# Reading the interface between an antibody Fv and HigA

The target is the HTH-type transcriptional regulator and antitoxin HigA from the Bacteroidota/Chlorobiota group.

Target sequence: MLKPIKTDEQYEGYLERIYGLMQKNLKTDSKESDELEILSILVKTYEQEYYPVEKPNPIEAIRFRLDQMGVGEVYLGKIIGGSRKSEILAGKRKLNLSQIRKISNELHISADVLVQEY

Starting Fv, numbered sequentially along each chain: VH: QVQLQQSGPRLVRPSQTLSLTCAISGDSVSSKAYSWSWIRQSPSRGLEWLGRTLYLSSLHNDYAVSVKSRITVNPDTSRNQFTLQLNSVTPEDTALYYCARAPNQFRPWANGDYYWGQGTLVTVSS VL: QSALTQPASVSGSPGQSITISCTGTSSDIGYSDYVSWYQQHPDKAPKVLLYEVSKRPFGVSSRFSGSKSGNTASLTISGLQAEDQADYHCSSFAPKNIYVFGGGTKLTVL

Every structure and every effect on binding described here was computed rather than measured.

## Heavy CDR3 and the light chain loops

The first candidate carried heavy F106V, and its predicted interaction with the target was about the same as that of the starting design, which remained the reference. Heavy Phe106 had rested against target Leu15, Ile18 and Met22, a hydrophobic stretch of helix. Valine kept target Leu15 and picked up Tyr19, suggesting that a smaller nonpolar side chain could use this surface too.

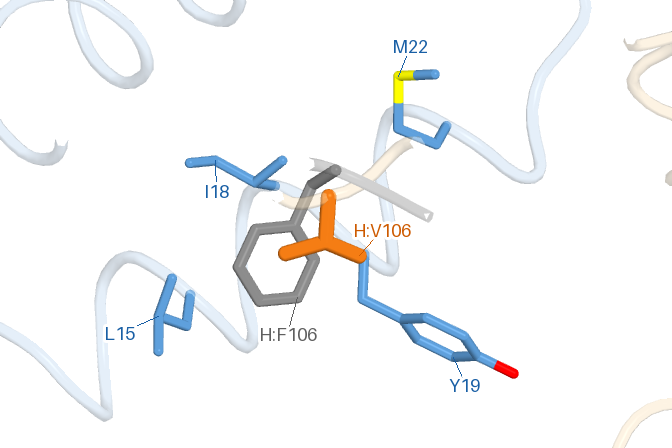
Heavy F106V beside target Leu15, Ile18, Tyr19 and Met22, with the old side chain gray, the new one orange and target residues blue. The close-ups each come from a single predicted structure, whose polar contacts are dashed; the description keeps to bonds found in a majority of the models.

With heavy W109D/light F58W, modelled binding strength held roughly steady. Heavy Trp109 had lain against target Lys44 and Glu47, whereas aspartate only grazed target Val53. Light Trp58 kept the phenylalanine's contact with target Pro56 and traded Ala61 for Lys55 and Val113, while heavy Arg107 gained a hydrogen bond to target Tyr11. Gains and losses may have cancelled.

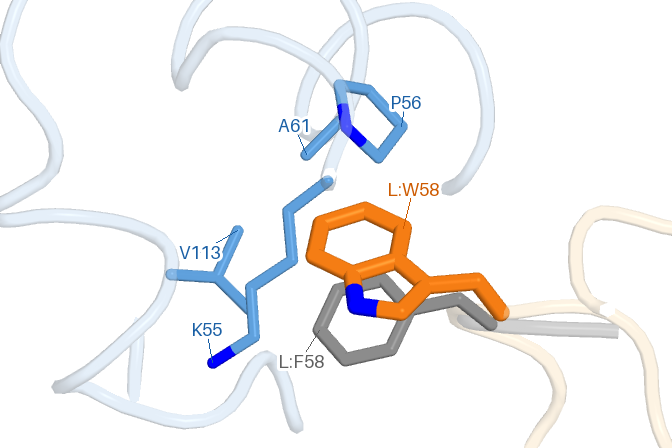
Light F58W with target Lys55, Pro56, Ala61 and Val113.

Introducing light Y31L/N97F left predicted affinity essentially unchanged. Light Tyr31 had hydrogen-bonded to the backbone of target Lys24 and Leu26 and touched Asn25; leucine found no lasting contact. Light Phe97 gave up the asparagine's bond to the target Tyr19 backbone but packed against Tyr19, Met22 and Gln23. Nonpolar packing perhaps made up for the missing hydrogen bonds.

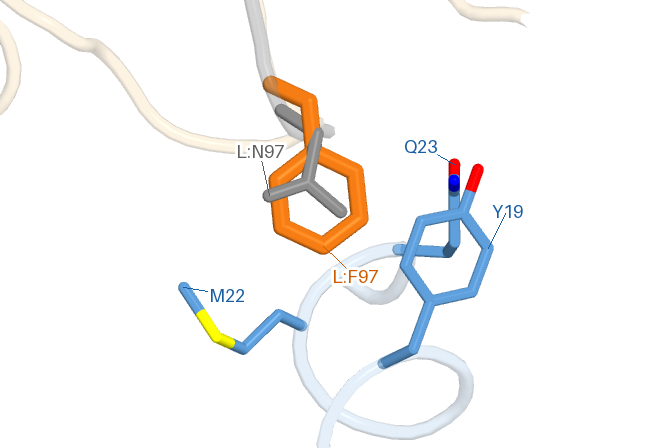
Light N97F with target Tyr19, Met22 and Gln23.

The next edit was light Y31S alone, with no net effect on computed binding. Serine also has a hydroxyl, but on a much shorter side chain, and it made no stable contact with the target's Lys24 to Leu26 loop. The tyrosine's hydrogen bonds apparently contributed little, as often happens when water can satisfy the same groups.

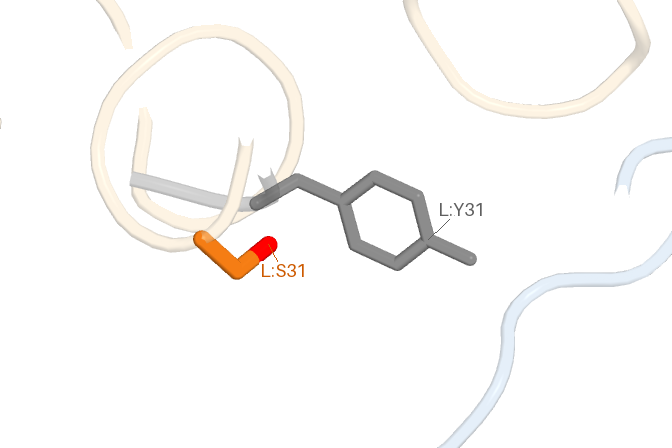
Light Y31S, with no target residue near enough to draw.

Heavy R107D came out as a probable wash in the prediction. Reversing the charge removed the salt bridge from heavy Arg107 to target Glu47, and aspartate found no steady partner. Contacts shifted elsewhere too, including a new hydrogen bond from light Gln39 to target Gln68. Either the bridge was worth little or those shifts covered its loss.

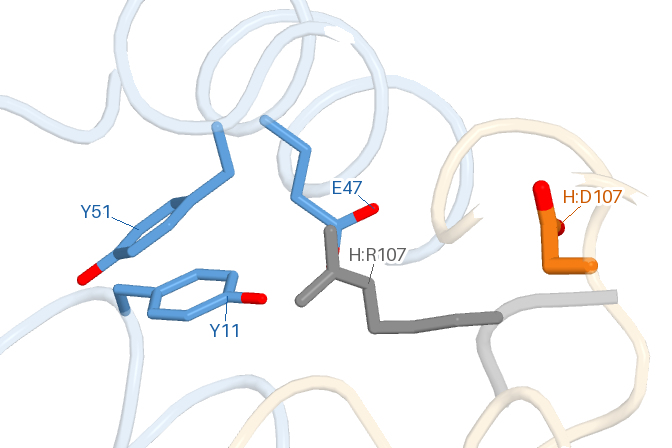
Heavy R107D with target Tyr11, Glu47 and Tyr51.

## Heavy CDR2 and light CDR2

The binder with heavy N61W/light F58N was predicted to match the reference. Heavy position 61 only brushed target Tyr19 as either asparagine or tryptophan, so the large ring added little interface. Light Asn58 still met target Pro56 but lost Ala61, hinting that an aromatic side chain was optional there.

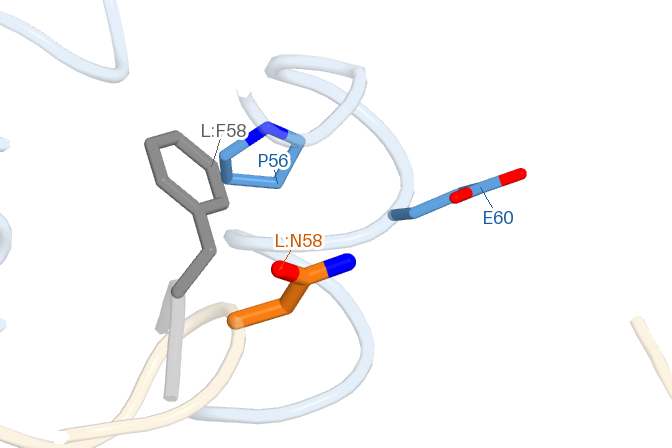
Light F58N with target Pro56 and Glu60.

Under heavy L56R/light F58M, interaction with the target was predicted to be disfavoured. Heavy Leu56 had nestled against target Leu15, Glu16 and Tyr19, and light Phe58 against target Pro56 and Ala61. This candidate could not be placed reliably on the target, so its new contacts are unknown. A long, charged arginine might fit poorly on that largely nonpolar helix patch, even beside a glutamate. That is only an inference, because neither edit was tried alone.

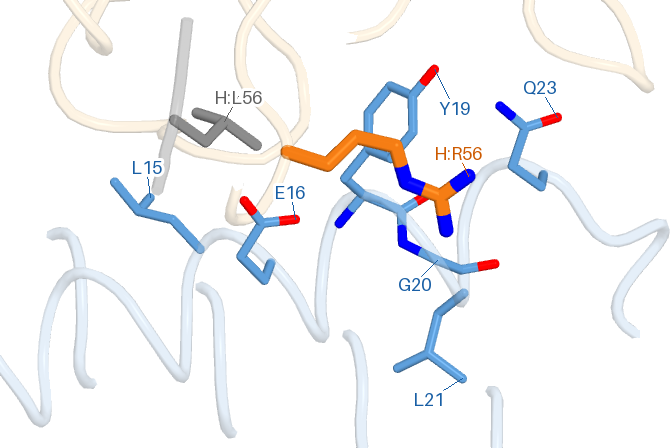
Heavy L56R laid onto the reference pose, with target Leu15, Glu16, Tyr19 and their neighbours.

## Around the target's Tyr11 to Gln23 helix and its adjoining loop

For light Y31R, still compared with the starting design, computed binding strength stayed about level. Arginine replaced none of the tyrosine's contacts with the target loop. Elsewhere, heavy Arg107 took over the salt bridge to target Glu12 from heavy Lys32. As with serine, losing the light Tyr31 contacts seemed to cost little.

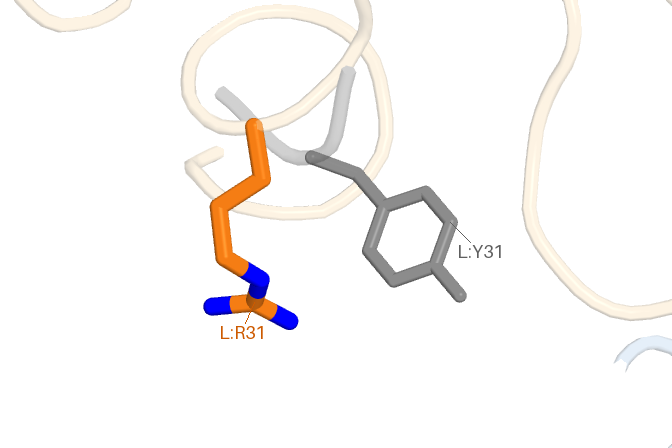
Light Y31R, with no target residue within drawing range.

Putting heavy F106M into the binder made no appreciable difference to predicted affinity. Methionine kept the contacts with target Leu15 and Ile18 and exchanged Met22 for Tyr19. Together with the valine result, this suggested that the patch accepts hydrophobic side chains of quite different shapes.

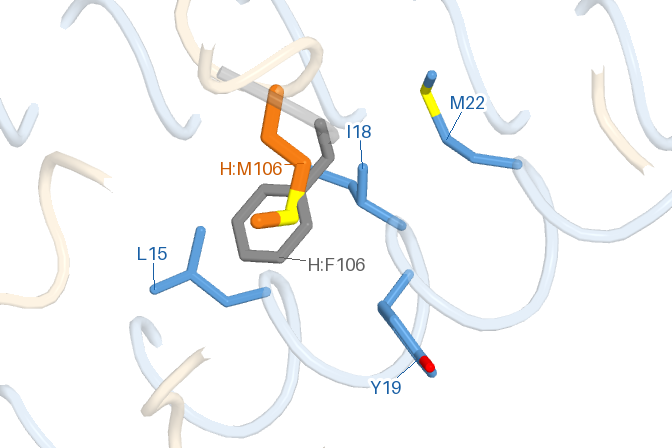
Heavy F106M with target Leu15, Ile18, Tyr19 and Met22.

The binder was next changed by heavy D113Y, and modelled binding showed no net change. Heavy Asp113, in CDR3, had only skimmed target Val53, and tyrosine made no persistent contact. The position probably lay too far toward the edge for its charge or size to matter.

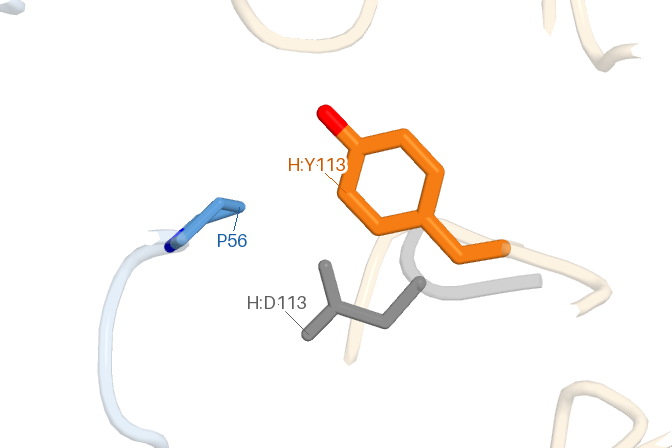
Heavy D113Y with target Pro56.

Heavy F106V/light Y31Q was computed as a likely draw. Heavy Val106 retained only target Ile18 from the phenylalanine's hydrophobic patch. Light Gln31 hydrogen-bonded to target Thr28 in place of the tyrosine's bonds to the loop backbone. The result fitted the tolerance each position had shown separately.

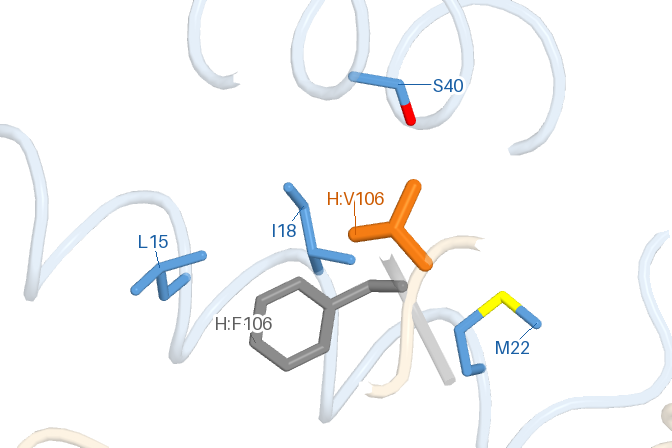
Heavy F106V with target Leu15, Ile18, Met22 and Ser40.

Under heavy K32R, the expected interaction with the target was largely unaffected. Heavy Lys32, in CDR1, had formed a salt bridge with target Glu12, which the new arginine hardly reached despite having the same charge. Heavy Arg107 formed a bridge to that glutamate instead and packed against target Leu15, possibly compensating.

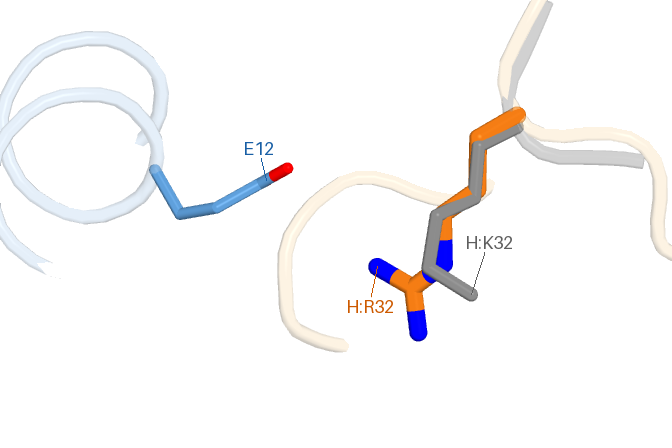
Heavy K32R with target Glu12.

For light F58W/P95T, predicted binding stayed at about the reference level. Light Trp58 covered target Pro56 and Ala61, just as phenylalanine had, so its larger ring found no new partner. In light CDR3, Thr95 only grazed target Asn25, where proline had packed. That contact appeared dispensable in this setting.

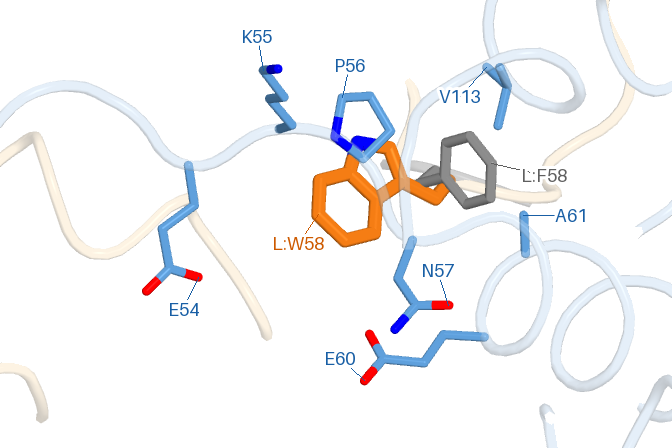
Light F58W among target residues including Lys55, Pro56, Glu60 and Ala61.

Introducing light Y34I left modelled affinity about where it was. Light Tyr34, in CDR1, had leaned on target Met22, and isoleucine made no steady contact. Heavy Phe106 and light Phe93 and Asn97 still surrounded that methionine, which may explain why one neighbour could be spared.

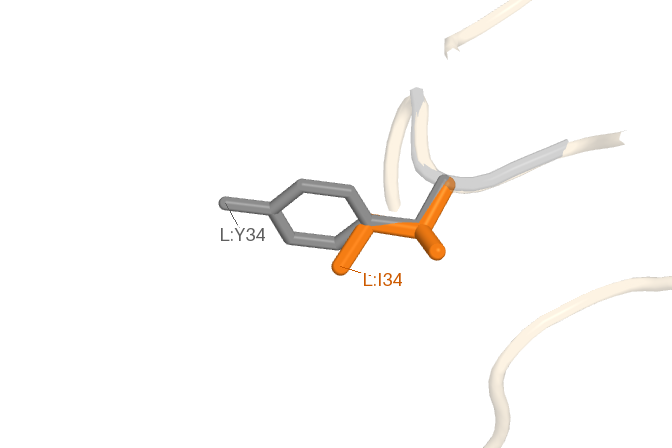
Light Y34I, with no target residue close enough to show.

## The CDR3 and CDR1 loops of both chains

The binder was then changed by heavy R107Y/light K96G, and a large enhancement in predicted binding followed. This candidate became the reference, and both edits were carried forward. Heavy Arg107 had paired with target Glu47, whereas Tyr107 lay against target Tyr11, Glu12 and Leu15 and hydrogen-bonded to Glu12. Light Gly96 kept the lysine's backbone-to-backbone hydrogen bond with target Gln23 and added one with Met22.

The pose shifted as well. Heavy Phe106, Pro108 and Trp109 gained contacts with target Tyr19, Glu47 and Tyr51 respectively, while heavy Leu56 and Phe106 let go of target Leu15. Tyrosine plausibly suited its site by offering a ring to the nonpolar surface and a hydroxyl to the acid, and glycine's flexibility may have let light CDR3 settle against the end of the helix. Since the edits came together, the gain cannot be assigned to either one.

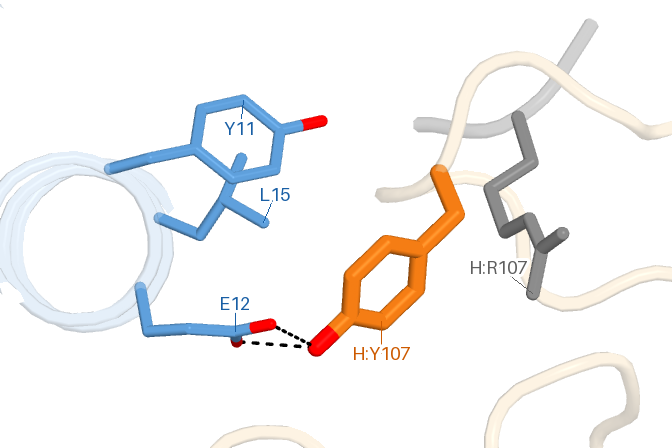
Heavy R107Y with target Tyr11, Glu12 and Leu15.

Heavy Y34R/light P95A was a probable impairment to computed binding, and neither edit was kept. Heavy position 34, in CDR1, had no stable target contact before or after. Light Ala95 lost the proline's packing against target Asn25 and only brushed Met22 and Lys24. The pose moved, and despite some new contacts, heavy Ser58 lost its backbone hydrogen bond to target Glu16 and heavy Asp62 its bond to target Gln23. Either edit might have acted indirectly, by changing the shape of its loop.

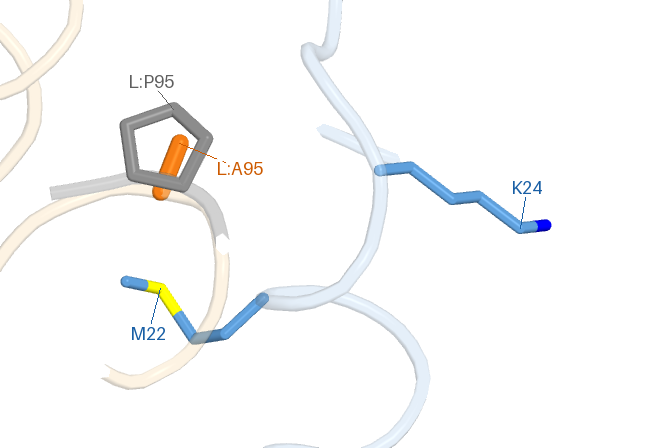
Light P95A with target Met22 and Lys24.

The binder with light S27T was predicted to outbind the reference, and it took that design's place. Both serine and threonine at this light CDR1 position made only glancing contact with target Asn25, so the contacts do not explain the gain.

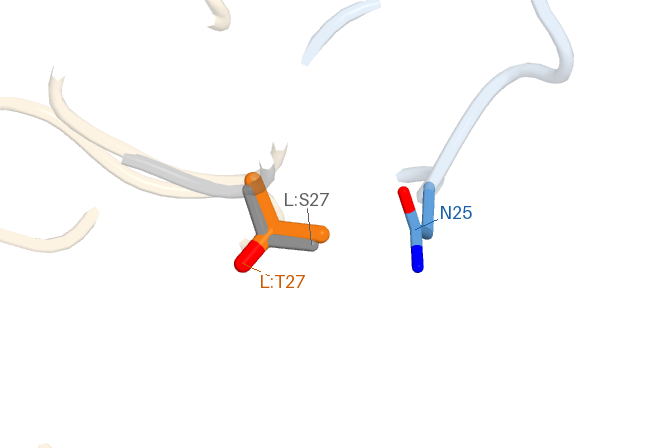
Light S27T with target Asn25.

## The interface as a whole

The best design overall carried heavy R107Y/light S27T/light K96G. Its predicted binding was far better than that of the starting design, and its interface was modelled with moderate confidence.

Final sequence: VH: QVQLQQSGPRLVRPSQTLSLTCAISGDSVSSKAYSWSWIRQSPSRGLEWLGRTLYLSSLHNDYAVSVKSRITVNPDTSRNQFTLQLNSVTPEDTALYYCARAPNQFYPWANGDYYWGQGTLVTVSS VL: QSALTQPASVSGSPGQSITISCTGTSTDIGYSDYVSWYQQHPDKAPKVLLYEVSKRPFGVSSRFSGSKSGNTASLTISGLQAEDQADYHCSSFAPGNIYVFGGGTKLTVL

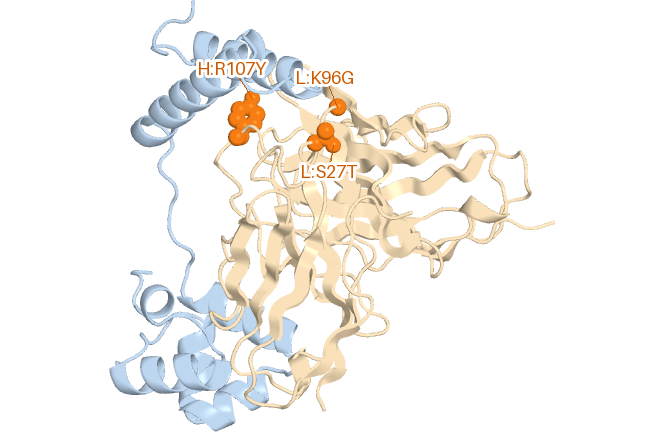
The whole final complex, with the target pale blue, the binder pale orange and side chains that differ from the start as orange spheres.

The predictions favour a binder that covers the target helix from Tyr11 to Gln23. At one end, they favour heavy Tyr107 against target Tyr11, Glu12 and Leu15, in combination with light Gly96 bonding to the backbone at the other end. Between them, heavy position 106 suits a hydrophobic side chain, with phenylalanine, methionine and valine about equal in the starting background. Light Tyr34, Phe93 and Asn97 gather around target Met22. Threonine is preferred to serine at light position 27, for no visible reason.

The middle of the helix meets a polar network. Heavy Ser57, Ser58 and His60 hydrogen-bond to target Glu16, and heavy Asp62 to target Tyr19 and Gln23, with nonpolar heavy Leu56 packed alongside. Those polar binder residues were never edited, so the case for keeping them rests on their modelled contacts. By contrast, light positions 31, 34 and 58 and heavy positions 32, 109 and 113 accepted substitutions, alone or in pairs, with little predicted change.

The predictions argue against arginine at heavy position 56 paired with methionine at light 58, and against arginine at heavy 34 paired with alanine at light 95. They give little reason to preserve the salt bridge to target Glu47. What they favour is hydrophobic and aromatic packing along the helix face, with hydrogen-bond partners for its glutamates and its exposed backbone.